Q: What surface does the binder cover? The target is a DUF4327 domain-containing protein from Oscillatoriales, with this sequence: MSQQVIHPMDKLQRQVNSLRESNIIKPTDSIWKIALLFGDKWVYWKKELEEFGFSMKDPISELLAVEAWEED

The starting nanobody is: QVQLVESGGGSVQAGGSLRLSCAASGQTFSIFAMGWFRQAPGKEREGVAALNLGTGSTYYADSVKGRFTVSLDNAKNTVYLQMNSLKPEDTALYYCAAATRRKGRILSASNYDYWGQGTQVTVSA

Co-folded model of the target and the binder:
């Protein structure tokens, strides 16, 4: 029944955390800064972030703090 | 602790309108989202509309887009659901819900920690 599938938001979270670890972004930067780094892929990620209740003004630290991504 | 009280349910003919209200009280400072869910007899509870309280962004199930509008009155800590062009398929018990933690999609019931008692909406053909 369940294979563990890496959630798309987990992939995003990992990419954003890598940028934070490289000091390209800060935890206090707004989620909008992610748009500047992802180019034409941003349309997809913006939609996903909003569906999970994130605002573009929220700090990146709120994205990074999610421990598990749930689907219904 | 948060308390939610719905009101505004009732019976209308198809094509009619109703406005539901959800008043929040208690420790409301931690709420980041409020949503409306519905459950028809024999069916699972489904997300209808939701609102991010920080930004005012709104989210709708495909089945209600263009017909329903969710809004917030900050002064009253009250969220509204304006339901227009109602169909018999909209008949259900409607619940208000509030979320204090992010873990799922904003229209997913599992994301919500606090629930009202429900208000019945009945739409006759």
């Amino acid at each position: 029944m369940s294979q563990q599938v890496i959630h798309p938001m987990d992939k995003l979270q990992r990419q954003v955390n890598s940028l934070r670890e490289s000091n390209i972004i800060k935890p206090t930067d707004s989620i909008w800064k992610i748009a500047l780094l992802f180019g034409d892929k941003w349309v997809y990620w913006k939609k996903e972030l909003e569906e999970f209740g994130f605002s573009m003004k929220d700090p990146i630290s709120e994205l990074l703090a999610v421990e598990a991504w749930e689907e219904d | 602790q948060v308390q939610l009280v719905e009101s505004g349910g009732g019976s209308v003919q198809a094509g009619g309108s109703l406005r539901l209200s959800c008043a929040a009280s208690g420790q409301t400072f931690s709420i980041f989202a409020m949503g409306w869910f519905r459950q028809a007899p024999g069916k699972e509870r489904e997300g209808v509309a939701a609102l991010n309280l920080g930004t005012g962004s709104t989210y709708y199930a495909d089945s209600v887009k263009g017909r329903f509008t969710v809004s917030l009155d900050n002064a009253k800590n009250t969220v509204y659901l304006q339901m227009n062009s109602l169909k018999p398929e909209d008949t259900a018990l409607y619940y208000c819900a509030a979320a204090t933690r992010r873990k799922g999609r904003i229209l997913s019931a599992s994301n919500y920690d606090y629930w009202g008692q429900g208000t019945q909406v009945t739409v006759s053909a």

A: It covers an acidic stretch of helix and loop, from target E48 to D72, with F52, G53 and F54 among the charges. The binder meets it with CDR2 and CDR3. Numbering is sequential along each chain. All structures and binding effects here come from prediction, not measurement.

Q: The starting design is the baseline, which means the best so far. What do R102V and S110G do to it?

A: Binder R102 forms salt bridges with target D58 and E62, rests on F54 and hydrogen-bonds to the G53 backbone. Binder S110 hydrogen-bonds to target D72. Predicted binding is weaker, and no reliable pose emerges. Losing these polar side chains probably costs grip, though their shares are unknown.

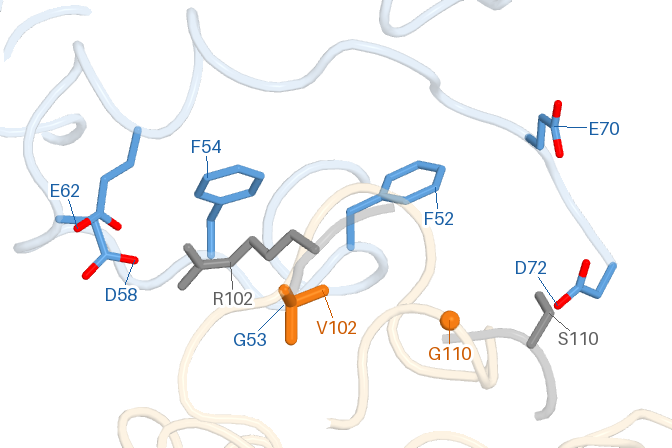
R102V and S110G near target F54, D58, E62 and D72, with old side chains gray, new ones orange and target residues blue. In every panel, a dashed line is a polar contact in that particular model; the text follows the consensus of the predictions, so the two can differ.

Q: What about R102N with S108P?

A: This changes the same arginine and binder S108, which also hydrogen-bonds to target D72. The variant ranks lower, and its placement is uncertain. Asparagine lacks arginine's reach and charge, and proline may strain the loop.

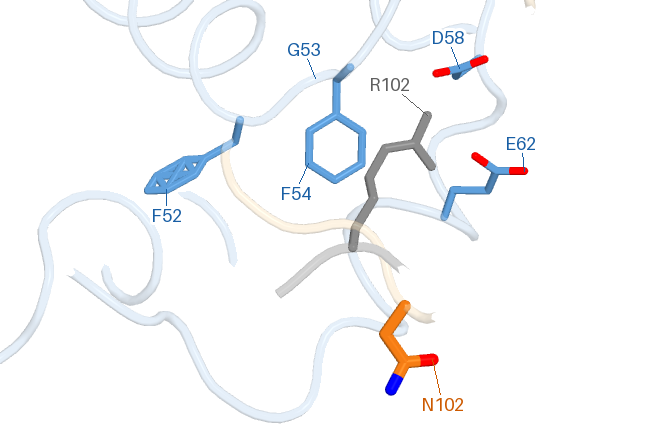
R102N, overlaid on the baseline pose, near target F54, D58 and E62.

Q: And N52E with I106H?

A: Binder N52 hydrogen-bonds to the target's G53 backbone. Binder I106 lies against G53 and makes a backbone-to-backbone hydrogen bond with target E51. The result is expected to be a weaker binder, with no dependable pose. Glutamate cannot donate a hydrogen bond as asparagine does, and histidine may fit poorly against G53.

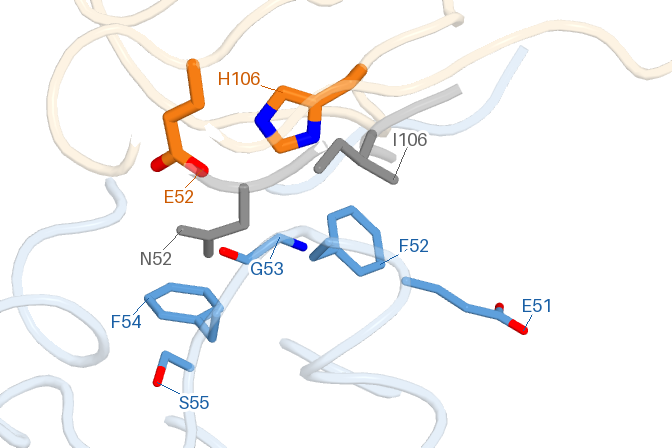
N52E and I106H near target E51, G53 and F54.

Q: How do T55S and Y59D fare in CDR2?

A: Binder T55 touches target S55, while binder Y59 lies against target E50 and hydrogen-bonds to its backbone. This design ranks higher and becomes the baseline. The new serine touches target E50 and S55. Binder N52 gains hydrogen bonds to the E50 and F54 backbones and rests on G53. Smaller side chains may let CDR2 settle closer, even though binder D59 sits near the like charge of target E51.

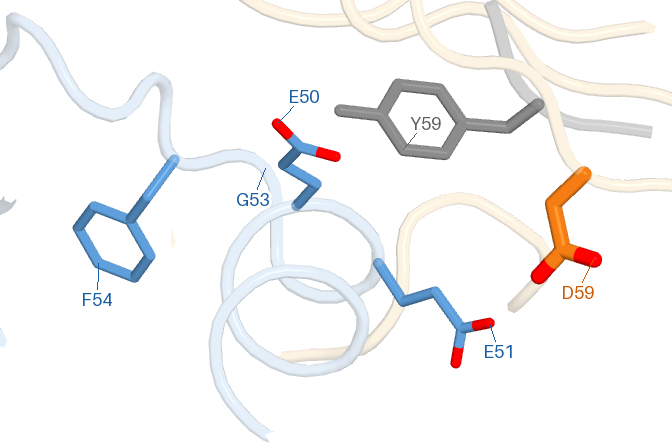
Y59D near target E50 and E51.

Q: What follows from G54R and R105N?

A: Binder G54 only grazes target S55. Binder R105, in CDR3, forms salt bridges with target E48, E51 and E71 and lies on F52. Predicted binding is much weaker, and the pose is unresolved. Asparagine cannot pair with those charges, and arginine may crowd the space around position 54.

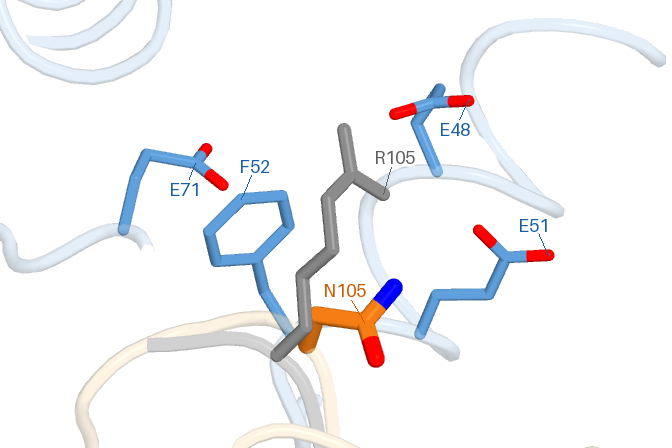
R105N, overlaid on the baseline pose, near target E48, E51, F52 and E71.

Q: What does G104E do alone?

A: Binder G104 makes faint contact with target E51, F52 and E70. The replacement ranks far lower, with no trustworthy pose. It probably forces bulk and negative charge between acidic groups, and the loop may also need glycine's flexibility.

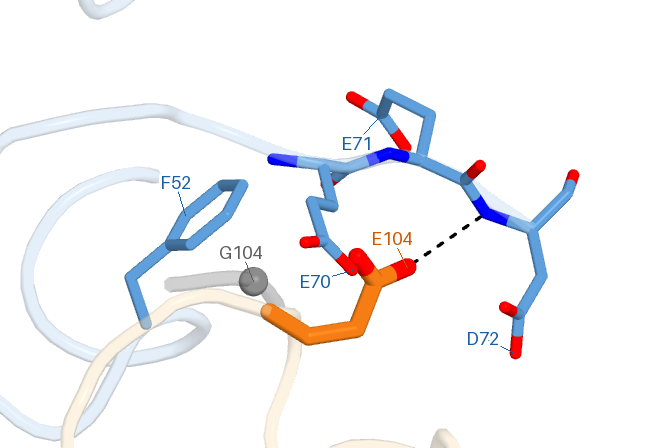
G104E near target F52, E70, E71 and D72.

Q: And S55D in the binder?

A: That serine touches target E50 and S55. The variant is expected to be a much weaker binder and cannot be placed reliably. Serine and threonine are neutral, so repulsion between aspartate and E50 is a plausible cause.

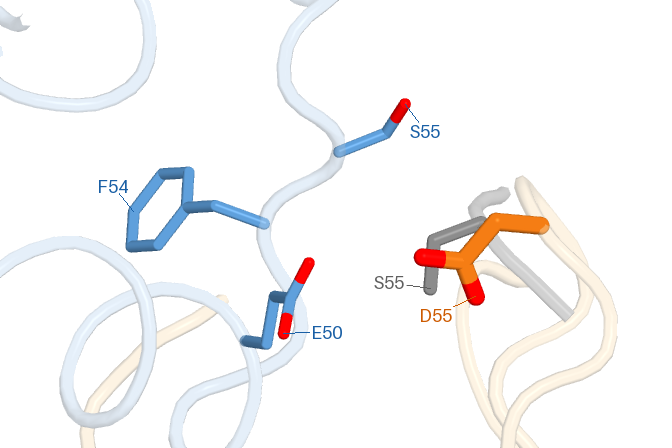
Binder S55D near target E50, F54 and S55.

Q: What happens with K103R and S108R?

A: In this baseline, binder K103 holds target E70 through a backbone-to-backbone hydrogen bond, close contact and a salt bridge. Binder S108 hydrogen-bonds to target D72. Predicted binding is stronger, and both replacements carry forward. R103 keeps the backbone bond and contact but not the salt bridge, R108 only brushes D72, and binder R105 loses its pairing with target E71. These contacts do not explain the gain, though extra positive charge near the acidic tail may help.

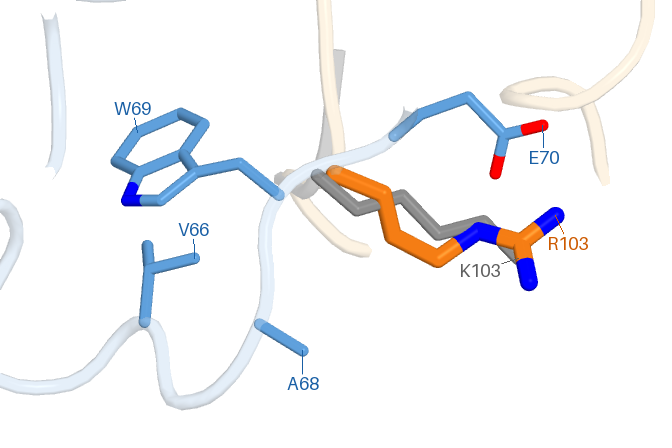
K103R near target V66, A68, W69 and E70.

Q: How does R101S compare?

A: Binder R101 has no lasting contact with the target. The design ranks higher and is the new baseline. Serine makes no steady contact either. Neighboring R102 gains contact with target F52 and loses its hydrogen bond to the G53 backbone, while binder F32 leaves G53. The benefit seems indirect, perhaps through a resettling of CDR3.

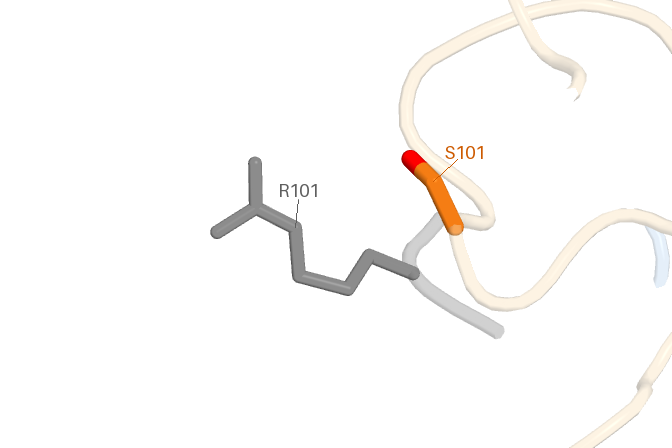
R101S, with no target residue close enough to be drawn.

Q: What about R108Y with S110R?

A: Binder R108 skims target D72, and binder S110 now hydrogen-bonds to target E70. Predicted binding is much weaker. Y108 lies against target E71 and D72, and R110 forms a salt bridge with E70. However, binder R105 loses the salt bridge and contact it has with D72 in the baseline. R102 also leaves F52, as it and binder F32 regain their earlier G53 contacts. The bulkier pair may gain local contacts by displacing more valuable ones.

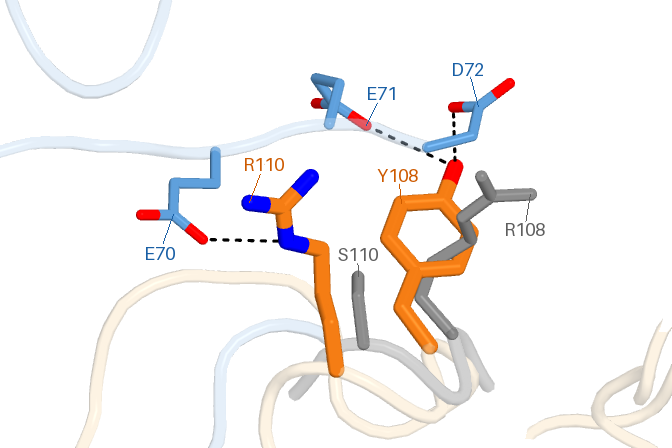
R108Y and S110R near target E70, E71 and D72.

Q: And N111Y?

A: Binder N111 only just reaches target E70. This step ranks far lower. The tyrosine instead grazes target F52 and G53, and binder R108 settles against D72. R102 again trades its F52 contact for the G53 backbone bond, so the ring may be nudging it out of a better position.

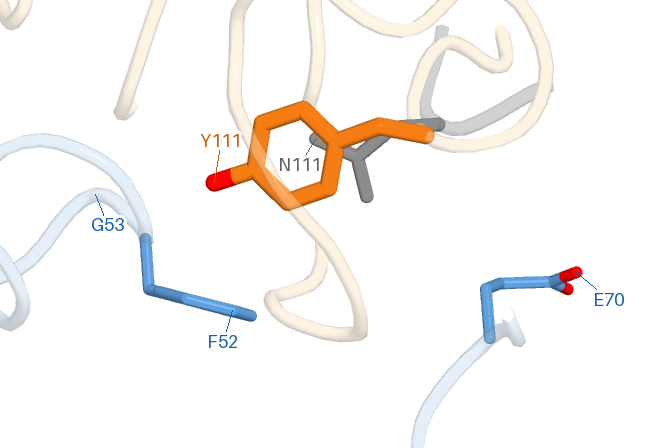
N111Y near target F52, G53 and E70.

Q: What do R102D and R103T do together?

A: Binder R102 lies across target F52, G53 and F54 and pairs with D58 and E62. Binder R103 bonds to target E70 through the backbone. The variant is expected to be a far weaker binder, with no convincing pose. Aspartate would face the acids that arginine attracts. That fits the earlier losses with valine and asparagine, although position 102 never changes alone.

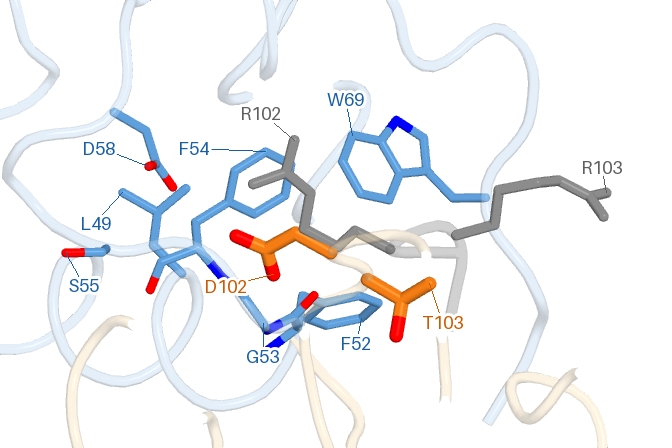
R102D and R103T, overlaid on the baseline pose, near target F52, G53, F54 and D58.

Q: What about D59Y, which restores the starting residue?

A: Binder D59 sits close to target E51, a like charge. With tyrosine back, predicted binding is much weaker. Y59 and binder R105 both gain contact with E51, and R108 hydrogen-bonds to the target's E71 backbone, but binder S57 loses touch with target E50. The ring may prop CDR2 away from the surface. This single change favors aspartate here and suggests that Y59D contributes to the earlier gain.

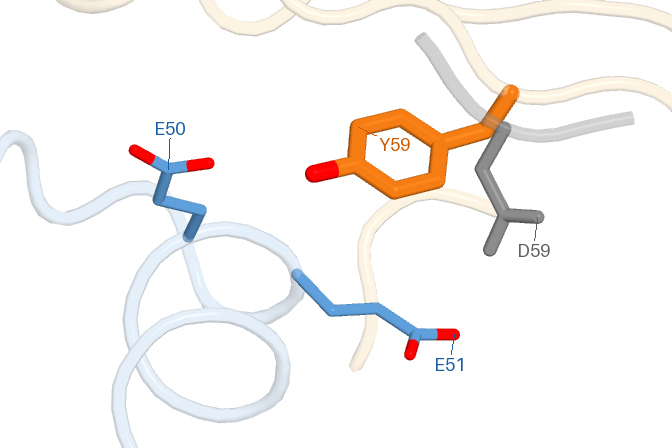
D59Y near target E50 and E51.

Q: How do R105K and S110D fare?

A: Binder R105 forms salt bridges with target E48, E51 and D72 and lies against F52 and D72. Binder S110 hydrogen-bonds to target E70. The design ranks lower. Lysine keeps those contacts except the E48 bridge, D110 finds no steady partner, and binder R108 gains contact with D72. Lysine may span the acids less well than arginine's broad tip, and aspartate may be repelled by E70.

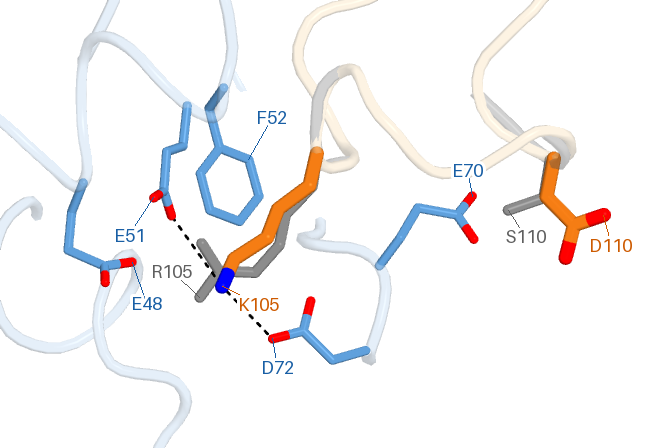
R105K and S110D near target E48, E51, F52, E70 and D72.

Q: And R105W with S110Y?

A: These replace the same arginine among the target's acids and the same serine beside E70. Predicted binding is far weaker, and the pose is uncertain. Tryptophan could in principle cover F52, but it offers no charge, and either ring may be too bulky.

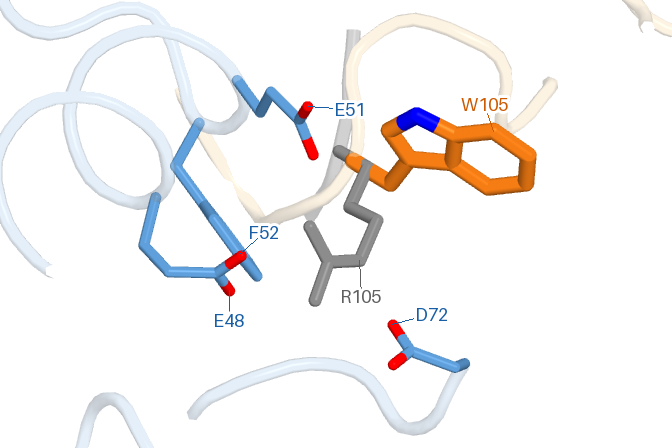
R105W, overlaid on the baseline pose, near target E48, E51, F52 and D72.

Q: What does R105A do by itself?

A: It removes the side chain that links target E48, E51, F52 and D72. The variant ranks far lower and has no reliable pose. With nothing else changed, the loss traces to position 105, most likely to its missing charge and reach.

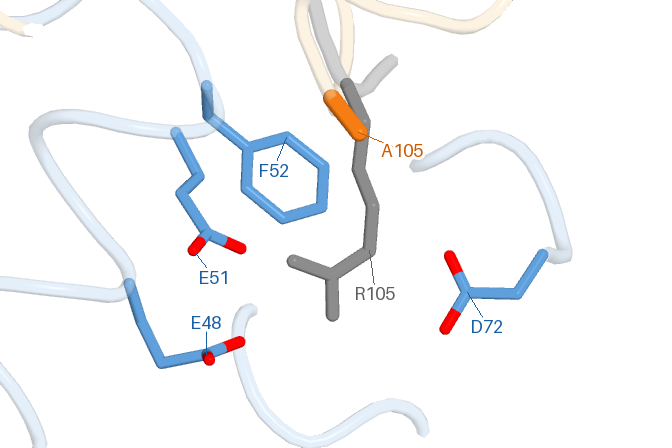
R105A, overlaid on the baseline pose, near target E48, E51, F52 and D72.

Q: Which design is best overall?

A: The one carrying T55S, Y59D, R101S, K103R and S108R. It is expected to be a much stronger binder than the start, though confidence in its modelled interface is only moderate. Its sequence is: QVQLVESGGGSVQAGGSLRLSCAASGQTFSIFAMGWFRQAPGKEREGVAALNLGSGSTDYADSVKGRFTVSLDNAKNTVYLQMNSLKPEDTALYYCAAATSRRGRILRASNYDYWGQGTQVTVSA

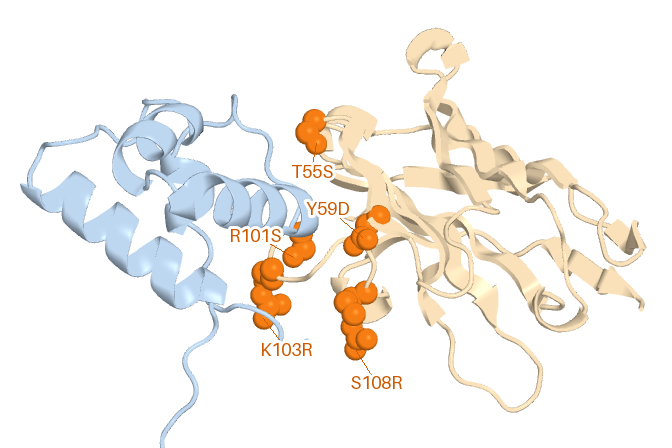
The final complex, with the target pale blue, the binder pale orange and the side chains that differ from the start as orange spheres.

Q: What does this target want from a binder?

A: The predictions favor arginines in CDR3 that reach clustered acids while lying on nearby phenylalanines. Binder R105 does this with target E48, E51, D72 and F52, and has the most direct support. Binder R102 does it with D58, E62, F52 and F54. Beside them, binder R103 and I106 hold target E70 and E51 backbone to backbone, with glycine favored at 104.

Around that core, the predictions favor compact polar side chains: binder N52 to bond with the target's backbone, serines at 55 and 57 against E50, aspartate at 59 and serine at 110 by E70. They disfavor acids at binder positions 55 and 104, tyrosine at 59 and 111, and loss of the arginines at 102 and 105. Charge alone is a poor guide, since serine outranks arginine at 101 and aspartate outranks tyrosine at 59, even beside an acidic surface.